An arginine projects from a helix of the HPt domain-containing protein from Flavobacteriales, placing a positive charge beside a patch of leucines and phenylalanines. This protein is the target, and the binder is a nanobody, numbered sequentially along its chain. All structures and outcomes are computed, by comparing modelled interfaces, and none is measured.

Target sequence: MDKHYDLTYLHQVFHGQEAKVRRIVALFVARAEVLDRQMMSCIRQSRLFDLHPVATTLSAGVRMLGLTSLESLVQDIERCSKERVDMHRLPALVSQLHGSLNAVCQSMSQDLARS

Starting nanobody: QVQLVESGGGPVEAGGSLRLSCAASGRTSNIKFMAWFRQAPGKEREFLSVLRWKDGSTSIADSVKGRFTMSRDPAKITVYLQMNGLKPEDTAVYYCAAIYVELFPDLTRPDDYDDWGQGTQVTVSS

Structure prediction before any mutation:
Amino acid sequence: MDKHYDLTYLHQVFHGQEAKVRRIVALFVARAEVLDRQMMSCIRQSRLFDLHPVATTLSAGVRMLGLTSLESLVQDIERCSKERVDMHRLPALVSQLHGSLNAVCQSMSQDLARS
Amino acid sequence: QVQLVESGGGPVEAGGSLRLSCAASGRTSNIKFMAWFRQAPGKEREFLSVLRWKDGSTSIADSVKGRFTMSRDPAKITVYLQMNGLKPEDTAVYYCAAIYVELFPDLTRPDDYDDWGQGTQVTVSS
């Protein structure tokens, strides 16, 4: 079964304290859902410059949890919105991220529900 | 894995000063940030200040800017909160907290902190 995320680093930091690792995963899922809605709102309202700080916030969690499938998407959104280049791509990139992020967060939520 | 112990609280008259300490022990090599919060009776925990351990840089809440200063002693793995011009409204339990994993850059949220001290009472009389 393919995993979309990697908890090895968190297990090392917390040294067998599984409840703390599960708390970090739960915090990411909750926060990612908020950031996703913010990005979709930015697209809907044509506030493309506001995407940069939202993408930067998401990027740290994406790297921390080893979400390699999302890294290039978040980096592209970050770059395009910060540097004001290829901005016509942003709606498609955000839509793509929305789908991939939802899939990852559902997988994380299912894993959290198991003992 | 990290124990945080606050000290330096107590009664103080309005206009006075206090210096709080928070000593960290245990697996301190993983500390990324240390912060001060406070909680007045019946209120939620309020962010006051955060220090990045790597370079000692600090950020402080607007509500206490100019009166409170955060600093550290890296040899003792200790952070300080210097509180000047104290007012009765500063009466609260003061908490030290630490983050080992920087998941998101918003460091003002209590829910994002990994470990907490038990708190030290500051009581400011008029």
């Amino acid at each position: 079964m393919d995993k979309h995320y990697d908890l090895t680093y968190l297990h090392q930091v917390f040294h067998g304290q599984e409840a703390k690792v599960r708390r970090i995963v739960a915090l990411f899922v909750a926060r990612a859902e908020v950031l996703d809605r913010q990005m979709m709102s930015c697209i809907r309202q044509s506030r493309l410059f506001d995407l940069h700080p939202v993408a930067t916030t998401l990027s740290a969690g994406v790297r921390m949890l080893g979400l390699t499938s999302l890294e290039s998407l978040v980096q592209d959104i970050e770059r395009c919105s910060k540097e004001r280049v290829d901005m016509h791509r942003l709606p498609a990139l955000v839509s793509q991220l929305h789908g991939s992020l939802n899939a990852v967060c559902q997988s994380m939520s299912q894993d959290l529900a198991r003992s | 894995q990290v124990q945080l112990v606050e000290s330096g609280g107590g009664p103080v008259e309005a206009g006075g000063s206090l210096r709080l300490s928070c000593a960290a022990s245990g697996r301190t090599s993983n500390i990324k940030f240390m912060a001060w919060f406070r909680q007045a009776p019946g209120k939620e925990r309020e962010f006051l200040s955060v220090l990045r351990w790597k370079d000692g840089s600090t950020s402080i809440a607007d509500s206490v800017k100019g009166r409170f200063t955060m600093s550290r002693d890296p040899a003792k793995i200790t952070v300080y909160l210097q509180m000047n011009g104290l007012k009765p409204e500063d009466t609260a339990v003061y908490y030290c907290a630490a983050i080992y994993v920087e998941l998101f850059p918003d460091l003002t949220r209590p829910d994002d902190y990994d470990d907490w001290g038990q708190g030290t009472q500051v009581t400011v009389s008029s």

The starting design, which has no reliable modelled position on the target, is the initial working design. The first trial applies R27T/K32I in CDR1 and R109E in CDR3, at positions with no assignable contacts. With these substitutions in place, predicted binding falls. The variant also lacks a dependable pose, so contacts offer no explanation.

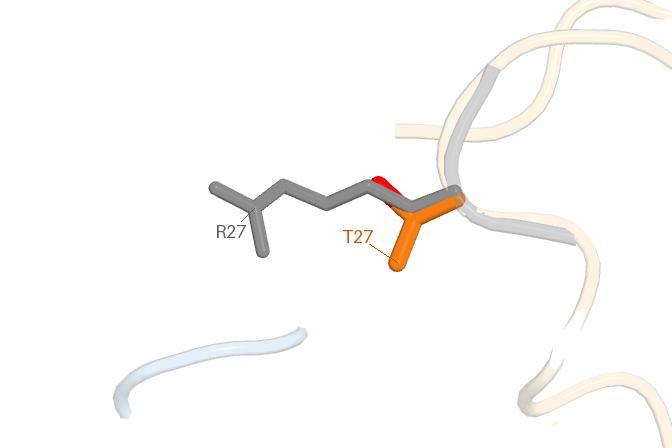
R27T with no target residue near enough to draw, in the close-up scheme of gray for the old side chain, orange for the new and blue for the target. Only one of the repeated predictions is pictured each time, with dashes for its possible hydrogen bonds; the description keeps to bonds found in a majority of the models.

Y100W enlarges a CDR3 aromatic whose partners are likewise undefined. It leaves the predicted hold on the target looser. The binding mode remains unresolved, and the starting design stays.

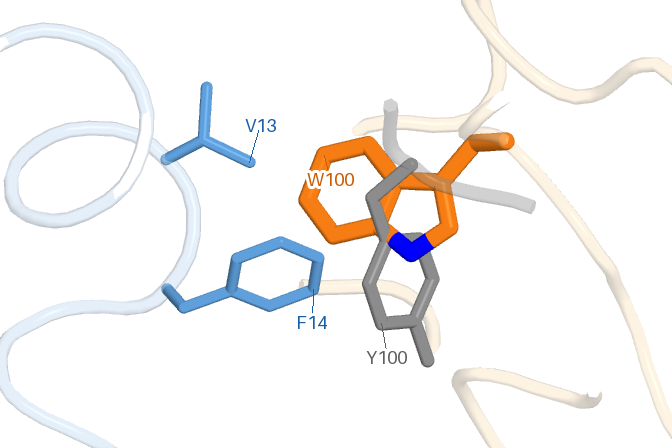
Y100W with target Val13 and Phe14.

R27T/Y100L/L107V alters CDR1 and CDR3, again without known contacts to lose. These substitutions are expected to strengthen binding, and the variant becomes the working design. A defined pose emerges, with Leu100 against target Val13 and Phe14, while Thr27 and Val107 make no lasting contact. Leucine plausibly suits this nonpolar patch, although its contribution is not isolated.

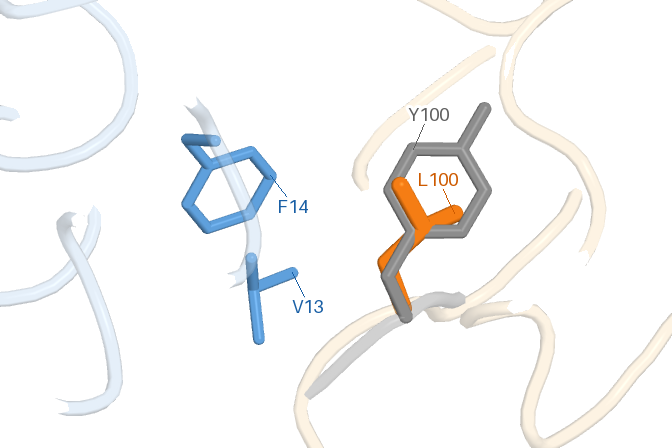
Y100L with target Val13 and Phe14.

V101I/L103P/R109H lies wholly in CDR3. Val101 rests on target Leu10, Val13, Phe14 and Met64, and Arg109 sits near the like-charged target Arg31. Leu103 contacts target Ile24, Leu27, Phe28 and Met64 and forms a backbone hydrogen bond with Gly61. In this variant, predicted recognition is far poorer, and no reliable pose survives. Proline, which restricts the backbone and lacks an amide hydrogen, is a likely but unproven cause.

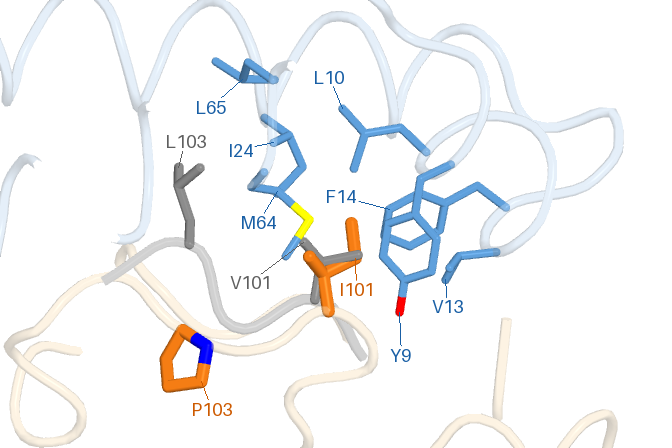
V101I/L103P overlaid on the earlier pose, with target Leu10, Phe14, Ile24 and Met64.

L100T/V101Q/D112E changes both CDR3 residues covering target Val13 and Phe14, along with an aspartate that grazes target Leu27 and Arg31. With these substitutions, predicted binding falls sharply. The pose becomes uncertain, perhaps because polar side chains must shed water to meet a surface that offers few hydrogen bonds in return.

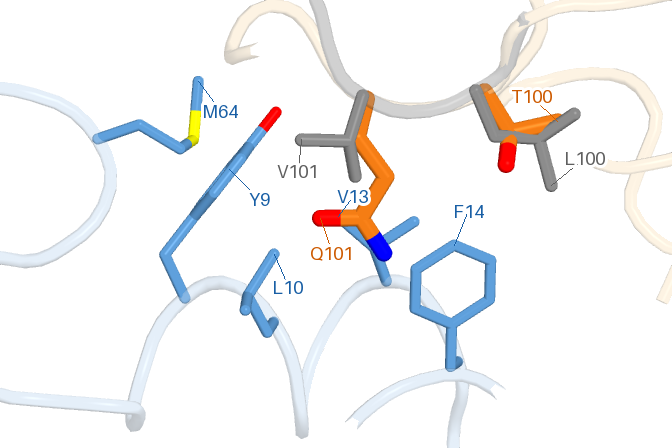
L100T/V101Q overlaid on the earlier pose, with target Leu10, Val13, Phe14 and Met64.

N30Y replaces a CDR1 asparagine lying against target Val13. It leaves the modelled hold tighter and enters the working design. Tyr30 touches the same valine, and its ring may cover more of that nonpolar side chain.

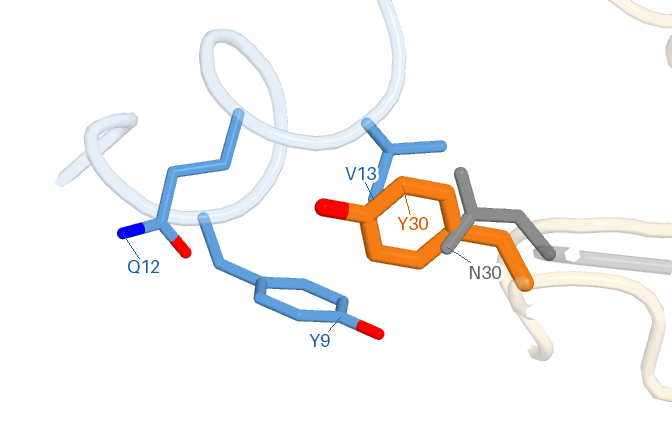
N30Y with target Tyr9, Gln12 and Val13.

I99A shortens a CDR3 residue that has no persistent contact with the target. The substitution is predicted to strengthen binding and is retained. Ala99 makes no contact either, but the binder's Val101 gains target Ile24 and loses Leu10, suggesting that the loop settles differently.

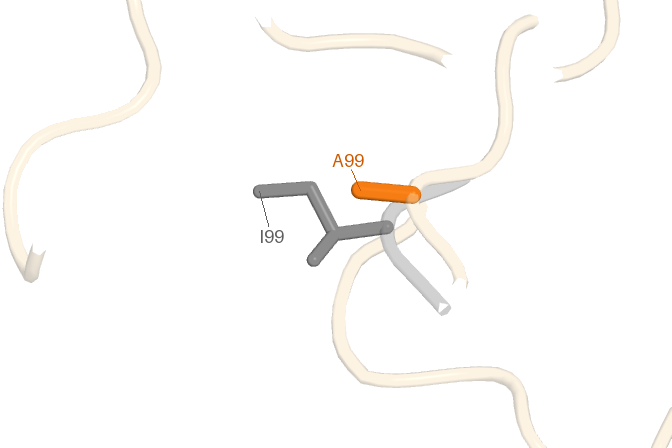
I99A, with no target residue near enough to draw.

D106G removes a CDR3 side chain that only brushes target Arg31. In this variant, computed recognition is essentially intact, and the working design is unchanged. Gly106 has no stable contact, so the aspartate probably contributes little.

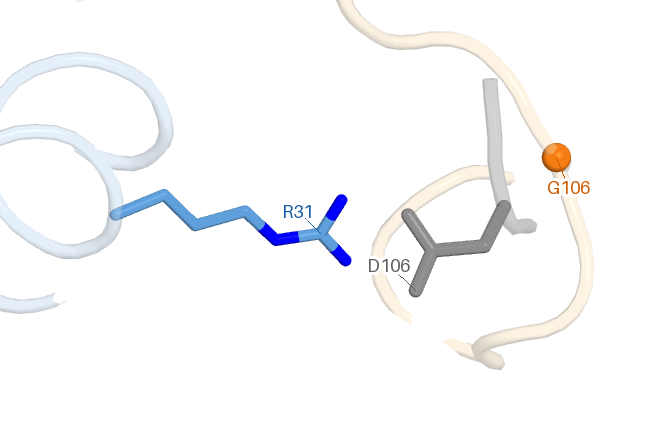
D106G with target Arg31.

Y30N/K32I/D106G exchanges the tyrosine on target Val13, a CDR1 lysine skimming target Tyr9, and the aspartate near target Arg31. With these in place, predicted binding rises, and all are carried forward. Asn30 still touches target Val13 and now hydrogen-bonds to its backbone and to His15. Ile32 and Gly106 make no steady contact, while Val101 regains target Leu10. Since tyrosine was favored earlier, the best residue at position 30 may depend on its surroundings, and no single substitution can be credited.

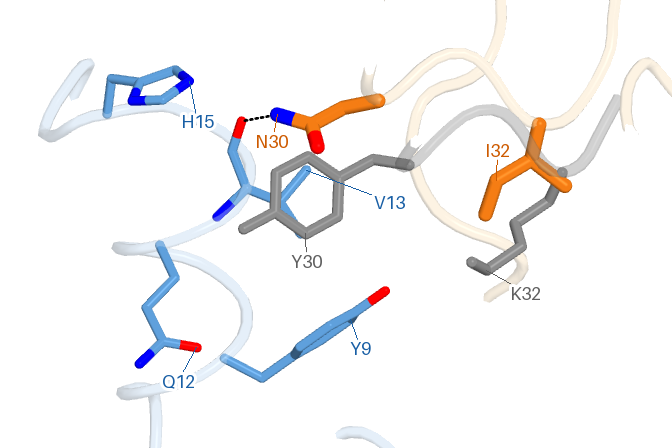
Y30N/K32I with target Tyr9, Gln12, Val13 and His15.

L100M alters the leucine on target Val13 and Phe14. It leaves the predicted hold about as it was, and leucine stays. Methionine reaches the same partners, suggesting that either aliphatic side chain can cover this patch.

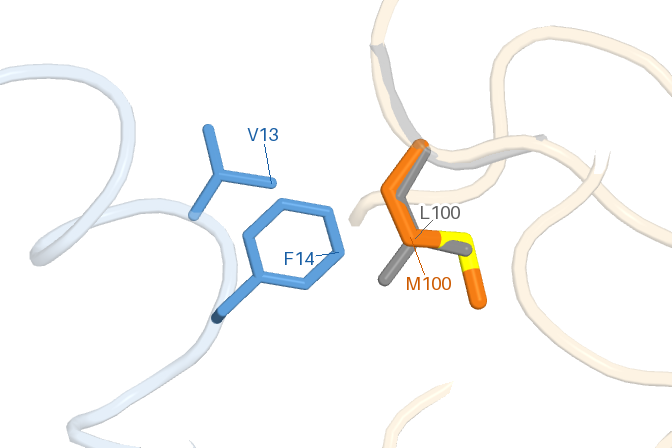
L100M with target Val13 and Phe14.

V101M/P105D/D111T is confined to CDR3. Val101 contacts target Leu10, Val13, Phe14 and Ile24, Pro105 rests on target Thr57, and Asp111 forms a backbone hydrogen bond to target Arg23. The combination is expected to weaken binding greatly. No dependable pose remains, and crowding at 101, a loosened loop at 105 or lost charge at 111 could each be responsible.

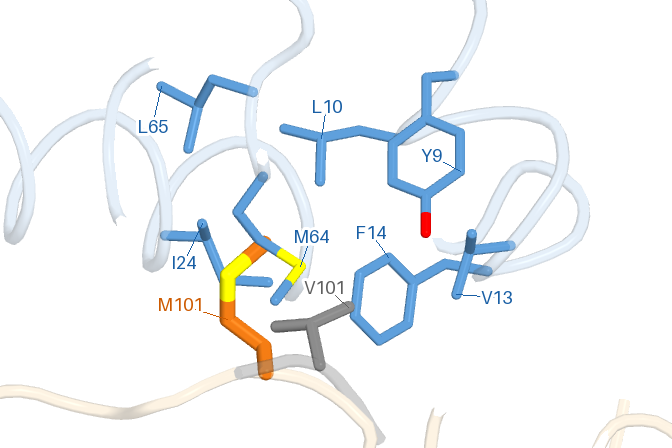
V101M with target Leu10, Val13, Phe14 and Ile24.

D111M changes only the aspartate whose backbone bonds to target Arg23. In this variant, predicted recognition is far poorer. Met111 keeps that bond and adds packing on target Leu27, so the contacts do not explain the loss. The aspartate may stabilize the loop or complement the target's nearby positive charge.

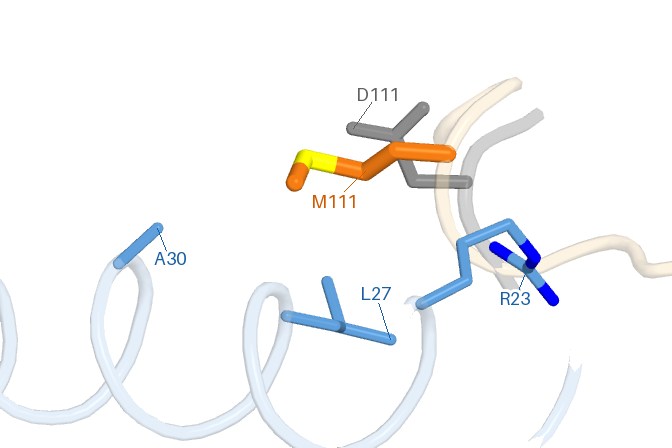
D111M with target Arg23, Leu27 and Ala30.

F104Q/D111V/Y113N replaces the CDR3 phenylalanine nestled among target Phe28, Arg31, Leu35, Thr57 and Gly61, together with two residues whose backbones bond to target Arg23. With these substitutions, predicted binding drops steeply. The variant cannot be placed reliably, possibly because it gives up both aromatic packing and the charge at 111.

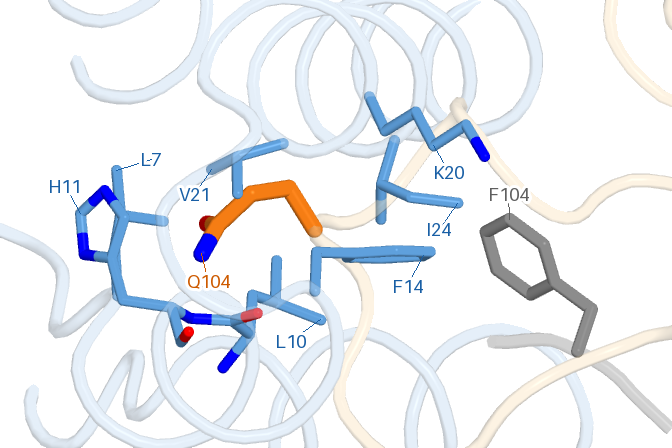
F104Q overlaid on the earlier pose, with target Leu10, Phe14, Lys20 and Ile24.

F104D alone alters the ring lying between target Phe28, Arg31 and their neighbors. It leaves the modelled hold far looser, and the pose is no longer defined. Although aspartate could in principle pair with target Arg31, a small charged group probably cannot replace a ring in this largely nonpolar pocket.

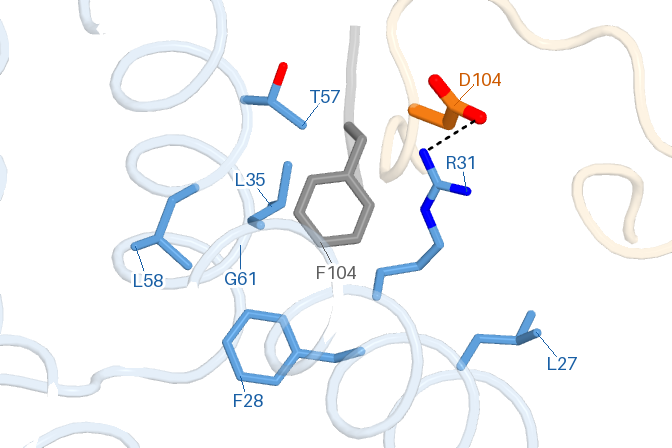
F104D with target Phe28, Arg31, Leu35, Thr57 and Gly61.

R109K exchanges a CDR3 arginine that lies against target Arg31 despite their shared charge. It is predicted to leave binding about unchanged and is not adopted. Lys109 scarcely reaches target Arg31, so lost packing may offset reduced repulsion.

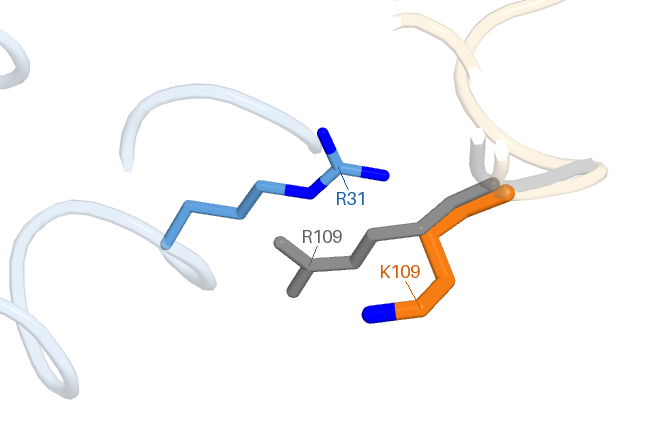
R109K with target Arg31.

The best design overall comes from the ninth trial and differs from the start by R27T/K32I/I99A/Y100L/D106G/L107V. Its predicted binding is far better than that of the start, although the modelled interface carries only moderate confidence.

Final nanobody: QVQLVESGGGPVEAGGSLRLSCAASGTTSNIIFMAWFRQAPGKEREFLSVLRWKDGSTSIADSVKGRFTMSRDPAKITVYLQMNGLKPEDTAVYYCAAALVELFPGVTRPDDYDDWGQGTQVTVSS

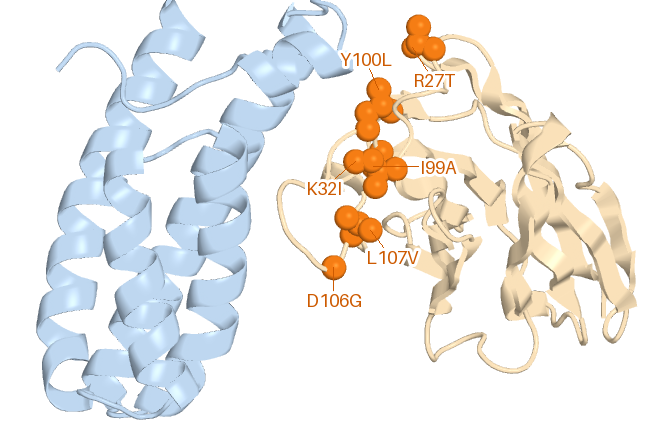
The final complex, with the target pale blue, the binder pale orange and side chains that differ from the start as orange spheres.

Against this target, the predictions favor a hydrophobic CDR3 core: leucine or methionine at 100 and valine at 101 over target Val13 and Phe14, leucine at 103 with its backbone bonded to target Gly61, and phenylalanine at 104 beside target Phe28. Around this core, binder Asp112, Asp114 and Asp115 form salt bridges with target Arg31, Arg23 and Lys20, respectively, though none is tested alone. The predictions also favor aspartate at 111, alanine at 99 and, in the final context, a hydrogen-bonding asparagine at 30, while positions 106 and 109 tolerate some change. The clearest substitutions to avoid are aspartate at 104 and methionine at 111. Proline at 103 and polar residues at 100 and 101 are also suspect, but only on the evidence of combined substitutions.